# Nanobody variants against a molybdopterin synthase sulfur carrier subunit

The target is a bacterial molybdopterin synthase sulfur carrier subunit.

Target sequence: MKITVKLFATLREGRGKIIEMECKEGKKIREILHDLKIEEKEVAILLKNGISSKMDVVPSCGDYLSIFPPVGGG

Starting nanobody, numbered sequentially along the chain: DVQLVESGGGLVQPGGSLRLSCAASGFTFSSYAMGWFRQAPGKEREFIGSISSDGGTKFYAVSEKGRFTISRDNSKNTLYLQMNSLRPEDTAVYYCAADRHLAMTNAAYWGQGTLVTVSS

Predicted structure:
């Protein structure tokens, strides 16, 4: 399974902006976050192909995830 | 003592290919995720990609657009980076690293690097 993960703001540090992942099928988004060493509390918005998604979802080959951290108040 | 020793760097023409190796000793190689990084002159070190301890999961920086392939052979304690369609922008010192986590955000061990120069 190949998916694309786009990271925003502070999540990019040490990881880059866009990552391609190859893995076995059946991996939940929560497990992908774990592999990236991203804690659930660091995620404010999770999009799959531009649509809000939940961490228990298993993405399909070719899916595009966008992961946004909480932003600090200004 | 832990050692990571990169090899396979050199001068190559644009469009060419190189295969880098990283020989590991002094730790349990099969228990660590492994990764490749590079640093071009005047730039910060850049993540290229990583591979899980069993080889089942790989991450790649998308900027390489599928030109690079990471693999490992745990029976030989060796990490590999196959680089194809090389461009002058790929000129850098290439480092291998070992981390307990596939994300490679806190690598425990680093190699000294091997220089790759892409020039006509």
């Amino acid at each position: 399974m190949k998916i694309t993960v786009k990271l925003f703001a502070t999540l990019r540090e040490g990881r880059g902006k866009i990552i391609e992942m190859e893995c076995k099928e059946g991996k939940k988004i929560r497990e992908i976050l774990h592999d990236l060493k991203i804690e659930e509390k660091e995620v404010a918005i999770l999009l799959k192909n531009g649509i809000s998604s939940k961490m228990d979802v298993v993405p399909s080959c070719g899916d595009y995830l966008s992961i946004f951290p909480p932003v600090g108040g200004g | 003592d832990v050692q990571l020793v990169e090899s396979g760097g050199g001068l190559v023409q644009p469009g060419g290919s190189l295969r880098l190796s990283c020989a590991a000793s002094g730790f349990t190689f099969s228990s660590y995720a492994m990764g490749w990084f590079r640093q071009a002159p005047g730039k910060e070190r850049e993540f290229i990609g990583s591979i899980s301890s069993d080889g089942g999961t790989k991450f790649y920086a998308v900027s390489e657009k599928g030109r690079f392939t990471i693999s490992r052979d745990n029976s030989k304690n060796t990490l590999y980076l196959q680089m194809n369609s090389l461009r002058p922008e790929d000129t850098a010192v290439y480092y291998c690293a070992a981390d307990r986590h596939l994300a490679m955000t806190n690598a425990a061990y680093w190699g000294q690097g091997t220089l790759v120069t892409v020039s006509s």

All structures and effects described here come from computation, and none is measured by experiment.

## CDR3 and the CDR2 strand

The first variant combines L102E and A103V in the nanobody's CDR3, and predicted affinity decreases. In the starting design, L102 rests against target D35, while A103 makes a backbone hydrogen bond to D35 and touches target L36. The variant cannot be placed reliably. Repulsion between the new glutamate and target D35 is plausible, although the two substitutions are not separated here. The starting sequence remains the working design.

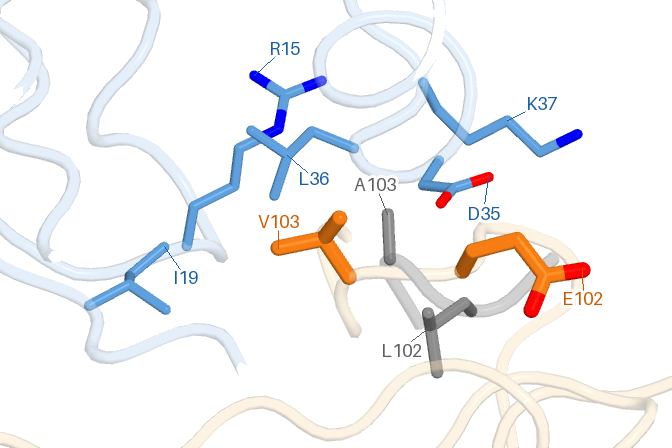
L102E and A103V near target R15, D35, L36 and K37, with old side chains in gray, new ones in orange and target residues in blue. These views use one predicted model apiece and draw its polar contacts as dashes; the text goes by what most predictions agree on, which may be fewer bonds.

G56D, in CDR2, is predicted to strengthen binding. The glycine only grazes target E22, C23 and K24, whereas the aspartate lies against K24 and forms a salt bridge with it. The gain probably comes from placing a complementary charge where there was no side chain. D56 joins the working design.

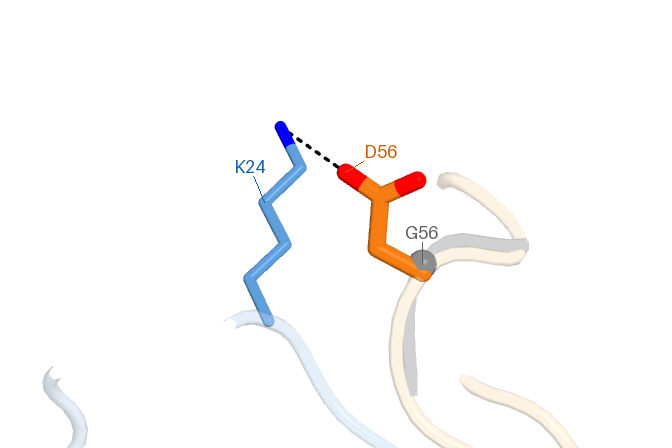
G56D beside target K24.

K58P brings a large predicted loss. Binder K58 pairs with target E22 through a main-chain hydrogen bond, and with proline the model finds no dependable binding mode. Proline lacks an amide hydrogen and restricts the backbone, either of which could disrupt pairing with the target strand. K58 stays.

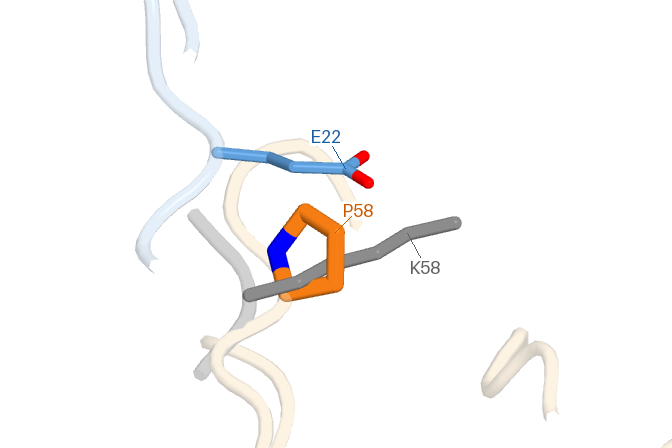
K58P near target E22, with the variant laid onto the earlier design's pose.

With F59R in CDR2 and M104Y in CDR3, the nanobody is far less likely to bind, by the model. F59 sits against target I19, M21, D35 and L36, while M104 has no consistent partner on the target. The variant's placement is uncertain. Burying a charged arginine on this mostly hydrophobic patch is a likely cost, but a contribution from the tyrosine cannot be excluded. Neither substitution is kept.

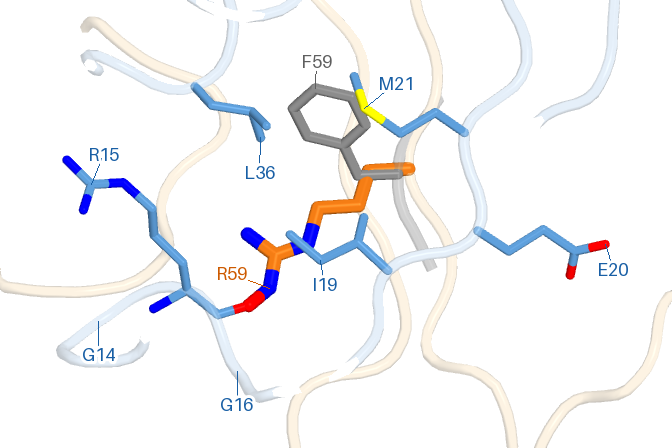
F59R with target R15, I19, M21 and L36 among the surrounding residues.

## Around target I19, M21 and L36

Pairing F59L with A103V increases predicted affinity. L59 keeps the contacts with target I19, M21 and L36 but no longer touches D35. V103 gives up alanine's backbone hydrogen bond to target D35 and reaches R15 and K37 as well as L36. Nearby, binder T57 gains a hydrogen bond to target K27. Leucine may fit the patch more comfortably than the aromatic ring, though this variant alone cannot divide the credit. Both substitutions enter the working design.

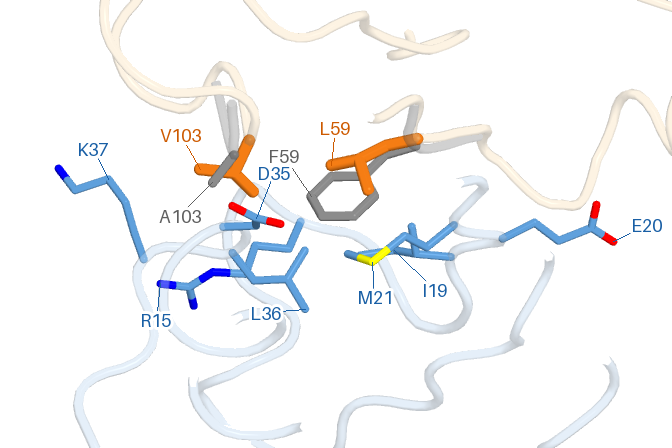
F59L and A103V among target R15, I19, M21, D35, L36 and K37.

The modelled interface deteriorates sharply with T57R and L59Y. In the working design, T57 touches target M21 and C23 and hydrogen bonds to K27, while L59 covers the hydrophobic patch. No reliable complex emerges for the variant. Both replacements are bulkier, and arginine would bring positive charge near target K27, so crowding and repulsion are both possible. T57 and L59 are retained.

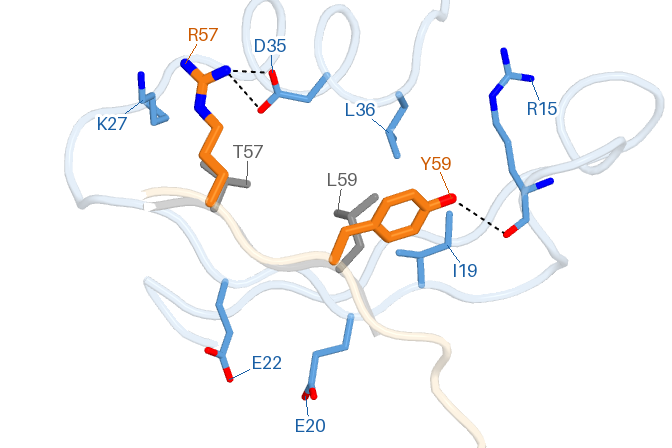
T57R and L59Y near target I19, E22, K27, D35 and L36.

L59F together with L102I is predicted to weaken binding greatly. The phenylalanine again touches target D35 in addition to I19, M21 and L36, and I102 leans on target D35 just as leucine does. These small differences in contacts do not explain a loss of this size. The working design is unchanged.

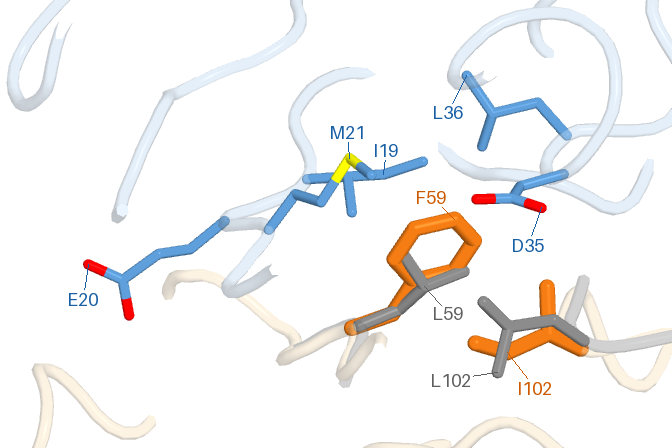
L59F and L102I against target I19, M21, D35 and L36.

Combining L59F with V103S also gives a large predicted loss. F59 regains its contact with target D35, while S103 keeps target L36 but loses valine's reach to R15 and K37. Binder T57 no longer bonds to target K27, and binder T105 leaves target G14. A backbone hydrogen bond from binder V62 to target I18 returns but apparently does not compensate. The ring may disturb the neighbouring contacts, with serine's share unknown, and both substitutions are set aside.

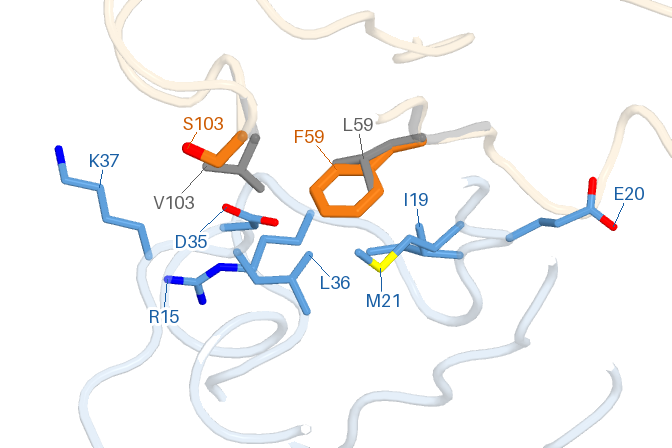
L59F and V103S with target R15, I19, M21, D35, L36 and K37.

## CDR3 at the target helix

L102K with V103A improves the modelled interface. K102 preserves the packing against target D35 and adds a salt bridge to it, despite lying close to the like-charged target K27. The restored A103 touches only target L36.

Other contacts shift too. Binder H101 gains a hydrogen bond to the backbone of target H34, V62 pairs with the backbone of target I18, and Y60 settles against target E22. Meanwhile, binder T57, K58 and T105 lose their packing against target M21, E22 and G14, respectively. The salt bridge is an attractive explanation for the gain, but neither substitution is tested alone. Both are carried forward.

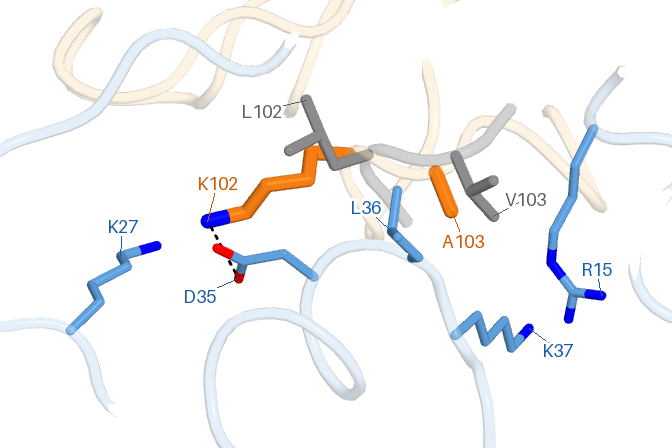
L102K and V103A near target R15, K27, D35, L36 and K37.

Predicted affinity decreases steeply with A103M. Alanine sits against target L36, whereas methionine loses that contact and only brushes target K37. Binder Y60 also loses its packing against target E22. Since alanine and valine both appear in favored designs, the likely reading is that this site accepts a short side chain and has no room for a long one. A103 stays.

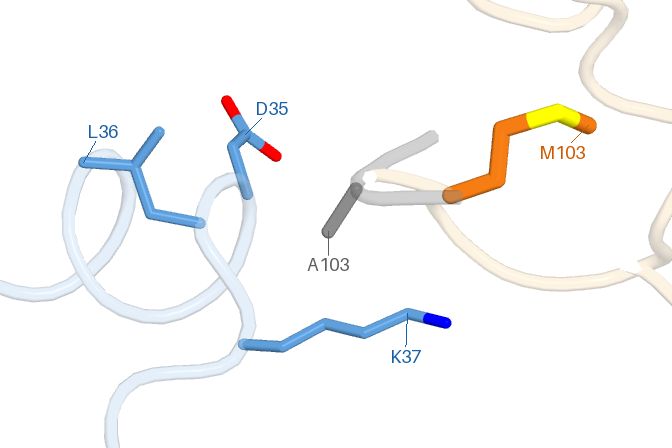
A103M beside target D35, L36 and K37.

## Between the target strand and helix

A variant carrying T57D and L59W is much less likely to bind, by the model. It replaces a threonine that touches target C23 and bonds to K27, along with the leucine on target I19, M21 and L36. Its position is too uncertain to assign new contacts. Aspartate could in principle pair with target K27, which makes the bulk of tryptophan the more obvious suspect, but either may be responsible. Neither is adopted.

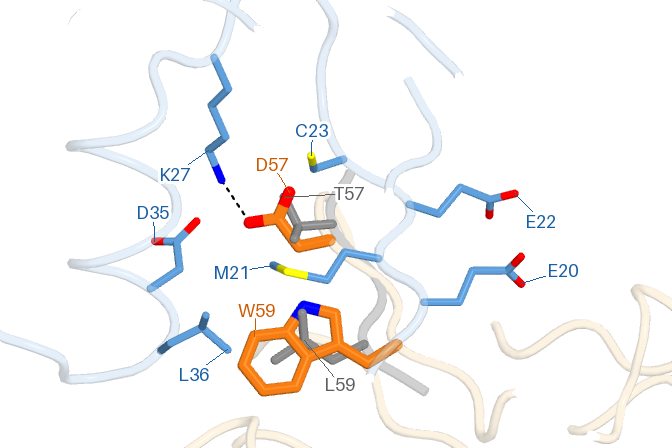
T57D and L59W among target M21, C23, K27, D35 and L36.

T57M with A103K produces a large predicted loss. The model offers no trustworthy arrangement for this pair. Methionine removes the hydroxyl available for bonding to target K27, and lysine puts a long, charged chain where alanine meets target L36. Trouble at position 103 would agree with the A103M result, though the two effects cannot be separated. The working design keeps T57 and A103.

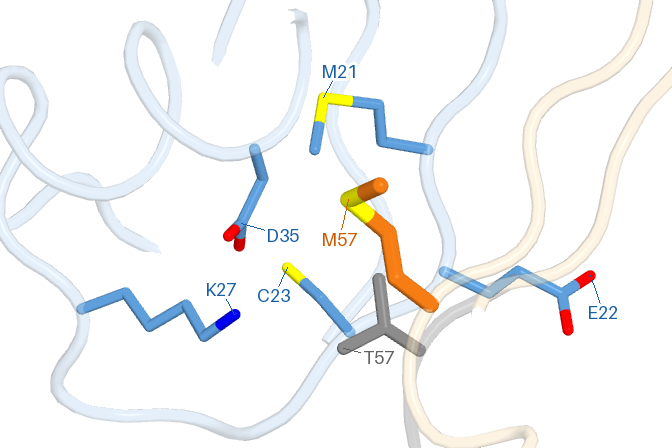
T57M near target M21, E22, C23, K27 and D35.

H101S, in CDR3, is predicted to weaken binding. Histidine hydrogen bonds to the backbone of target H34 and lies against D35 and K37, and serine keeps only the K37 contact. Binder A103 now touches target K37 as well, without making up the difference. Serine is probably too short to span this part of the helix, and H101 remains.

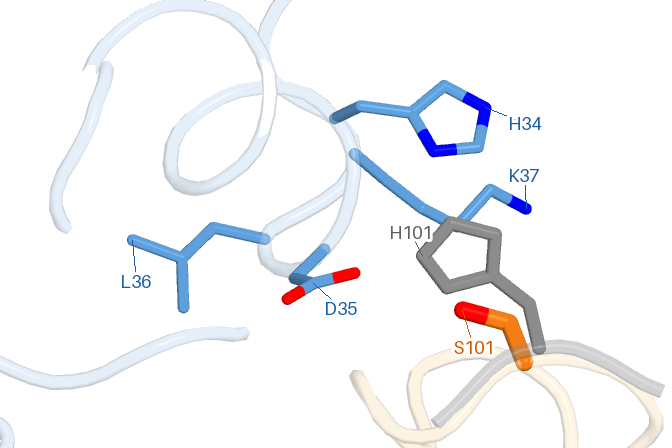
H101S beside target H34, D35, L36 and K37.

L59I leaves predicted affinity essentially unchanged. Isoleucine holds target M21 and L36 but loses I19, while binder K58 picks up packing against target E22. The patch seems to tolerate either branching pattern in an aliphatic side chain of this size. L59 stays in the working design.

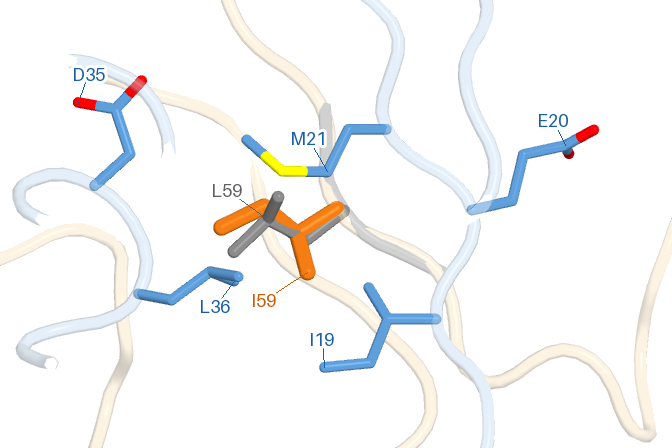
L59I against target I19, M21, D35 and L36.

With L59F on its own, the modelled interface deteriorates. The ring retains leucine's contacts and adds target D35, but binder T57 loses its hydrogen bond to target K27. This isolates a predicted preference for leucine over phenylalanine and suggests that position 59 contributes to the earlier paired results. The larger ring may shift CDR2 enough to cost a neighbouring bond, so touching more of the target need not help. Leucine is kept.

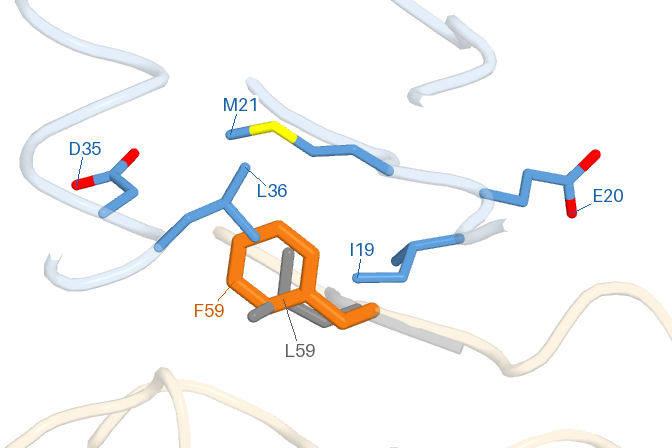
L59F against target I19, M21, D35 and L36.

## CDR3 around target K37

T105L yields a predicted gain. Threonine makes only glancing contact with target K37, whereas leucine rests against it and extends to G14 and R15 in a target loop. The longer nonpolar chain probably fills space along the loop and the aliphatic stems of the arginine and lysine, which offer packing surface despite their charged tips. L105 becomes part of the working design.

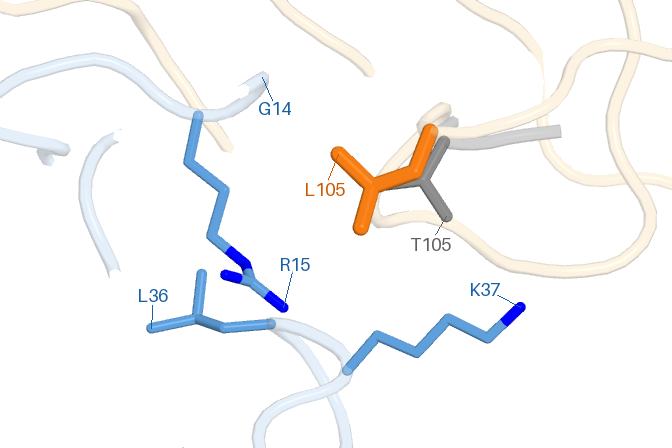
T105L among target G14, R15, L36 and K37.

H101N decreases predicted affinity by a wide margin. Like serine, asparagine retains the contact with target K37 but loses both the hydrogen bond to the H34 backbone and the packing against D35. Both replacements can form hydrogen bonds, so histidine's reach and flat ring appear to matter more than polarity alone. H101 is retained.

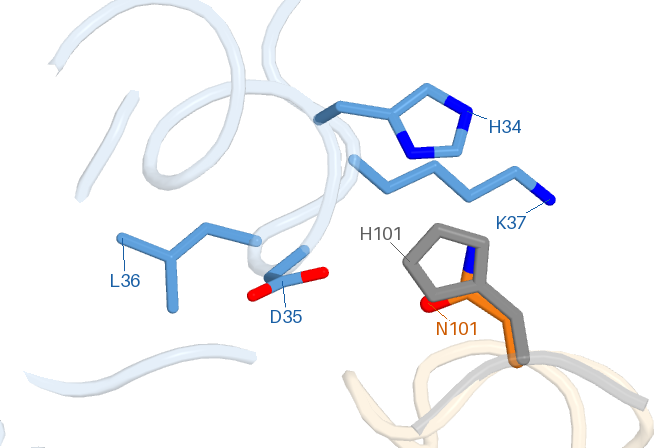
H101N beside target H34, D35, L36 and K37.

## The interface as a whole

The best design overall carries G56D, F59L, L102K and T105L, with position 103 back at its starting alanine. Its predicted binding is far stronger than that of the starting nanobody, and its interface is modelled with confidence.

Final sequence: DVQLVESGGGLVQPGGSLRLSCAASGFTFSSYAMGWFRQAPGKEREFIGSISSDGDTKLYAVSEKGRFTISRDNSKNTLYLQMNSLRPEDTAVYYCAADRHKAMLNAAYWGQGTLVTVSS

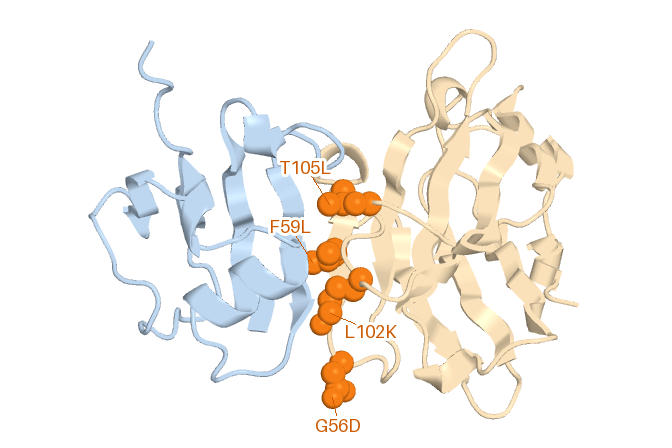
The whole final complex, with the target in pale blue, the binder in pale orange and the side chains that differ from the start as orange spheres.

The predictions favor a binder that pairs with the target's strand and also holds the adjacent helix. Along the strand, the backbones of binder K58 and Y60 bond to target E22 and E20. An aspartate at binder position 56 complements target K24, and threonine at 57 touches target C23 and bonds to K27. Position 59 does best with a medium aliphatic side chain, leucine or isoleucine, on the hydrophobic patch around target M21 and L36.

At the helix, the model favors histidine at binder position 101 for target H34, D35 and K37, a small nonpolar residue at 103 against target L36, and leucine at 105 to span target G14, R15 and K37. Lysine at 102 pairs with target D35, although its support comes from a double substitution.

The predictions argue against proline at binder position 58, phenylalanine at 59, serine or asparagine at 101, and methionine at 103. With less certainty, because they appear only in pairs, they also disfavor arginine, tyrosine or tryptophan at 59, glutamate or isoleucine at 102, lysine or serine at 103, and arginine, aspartate or methionine in place of T57.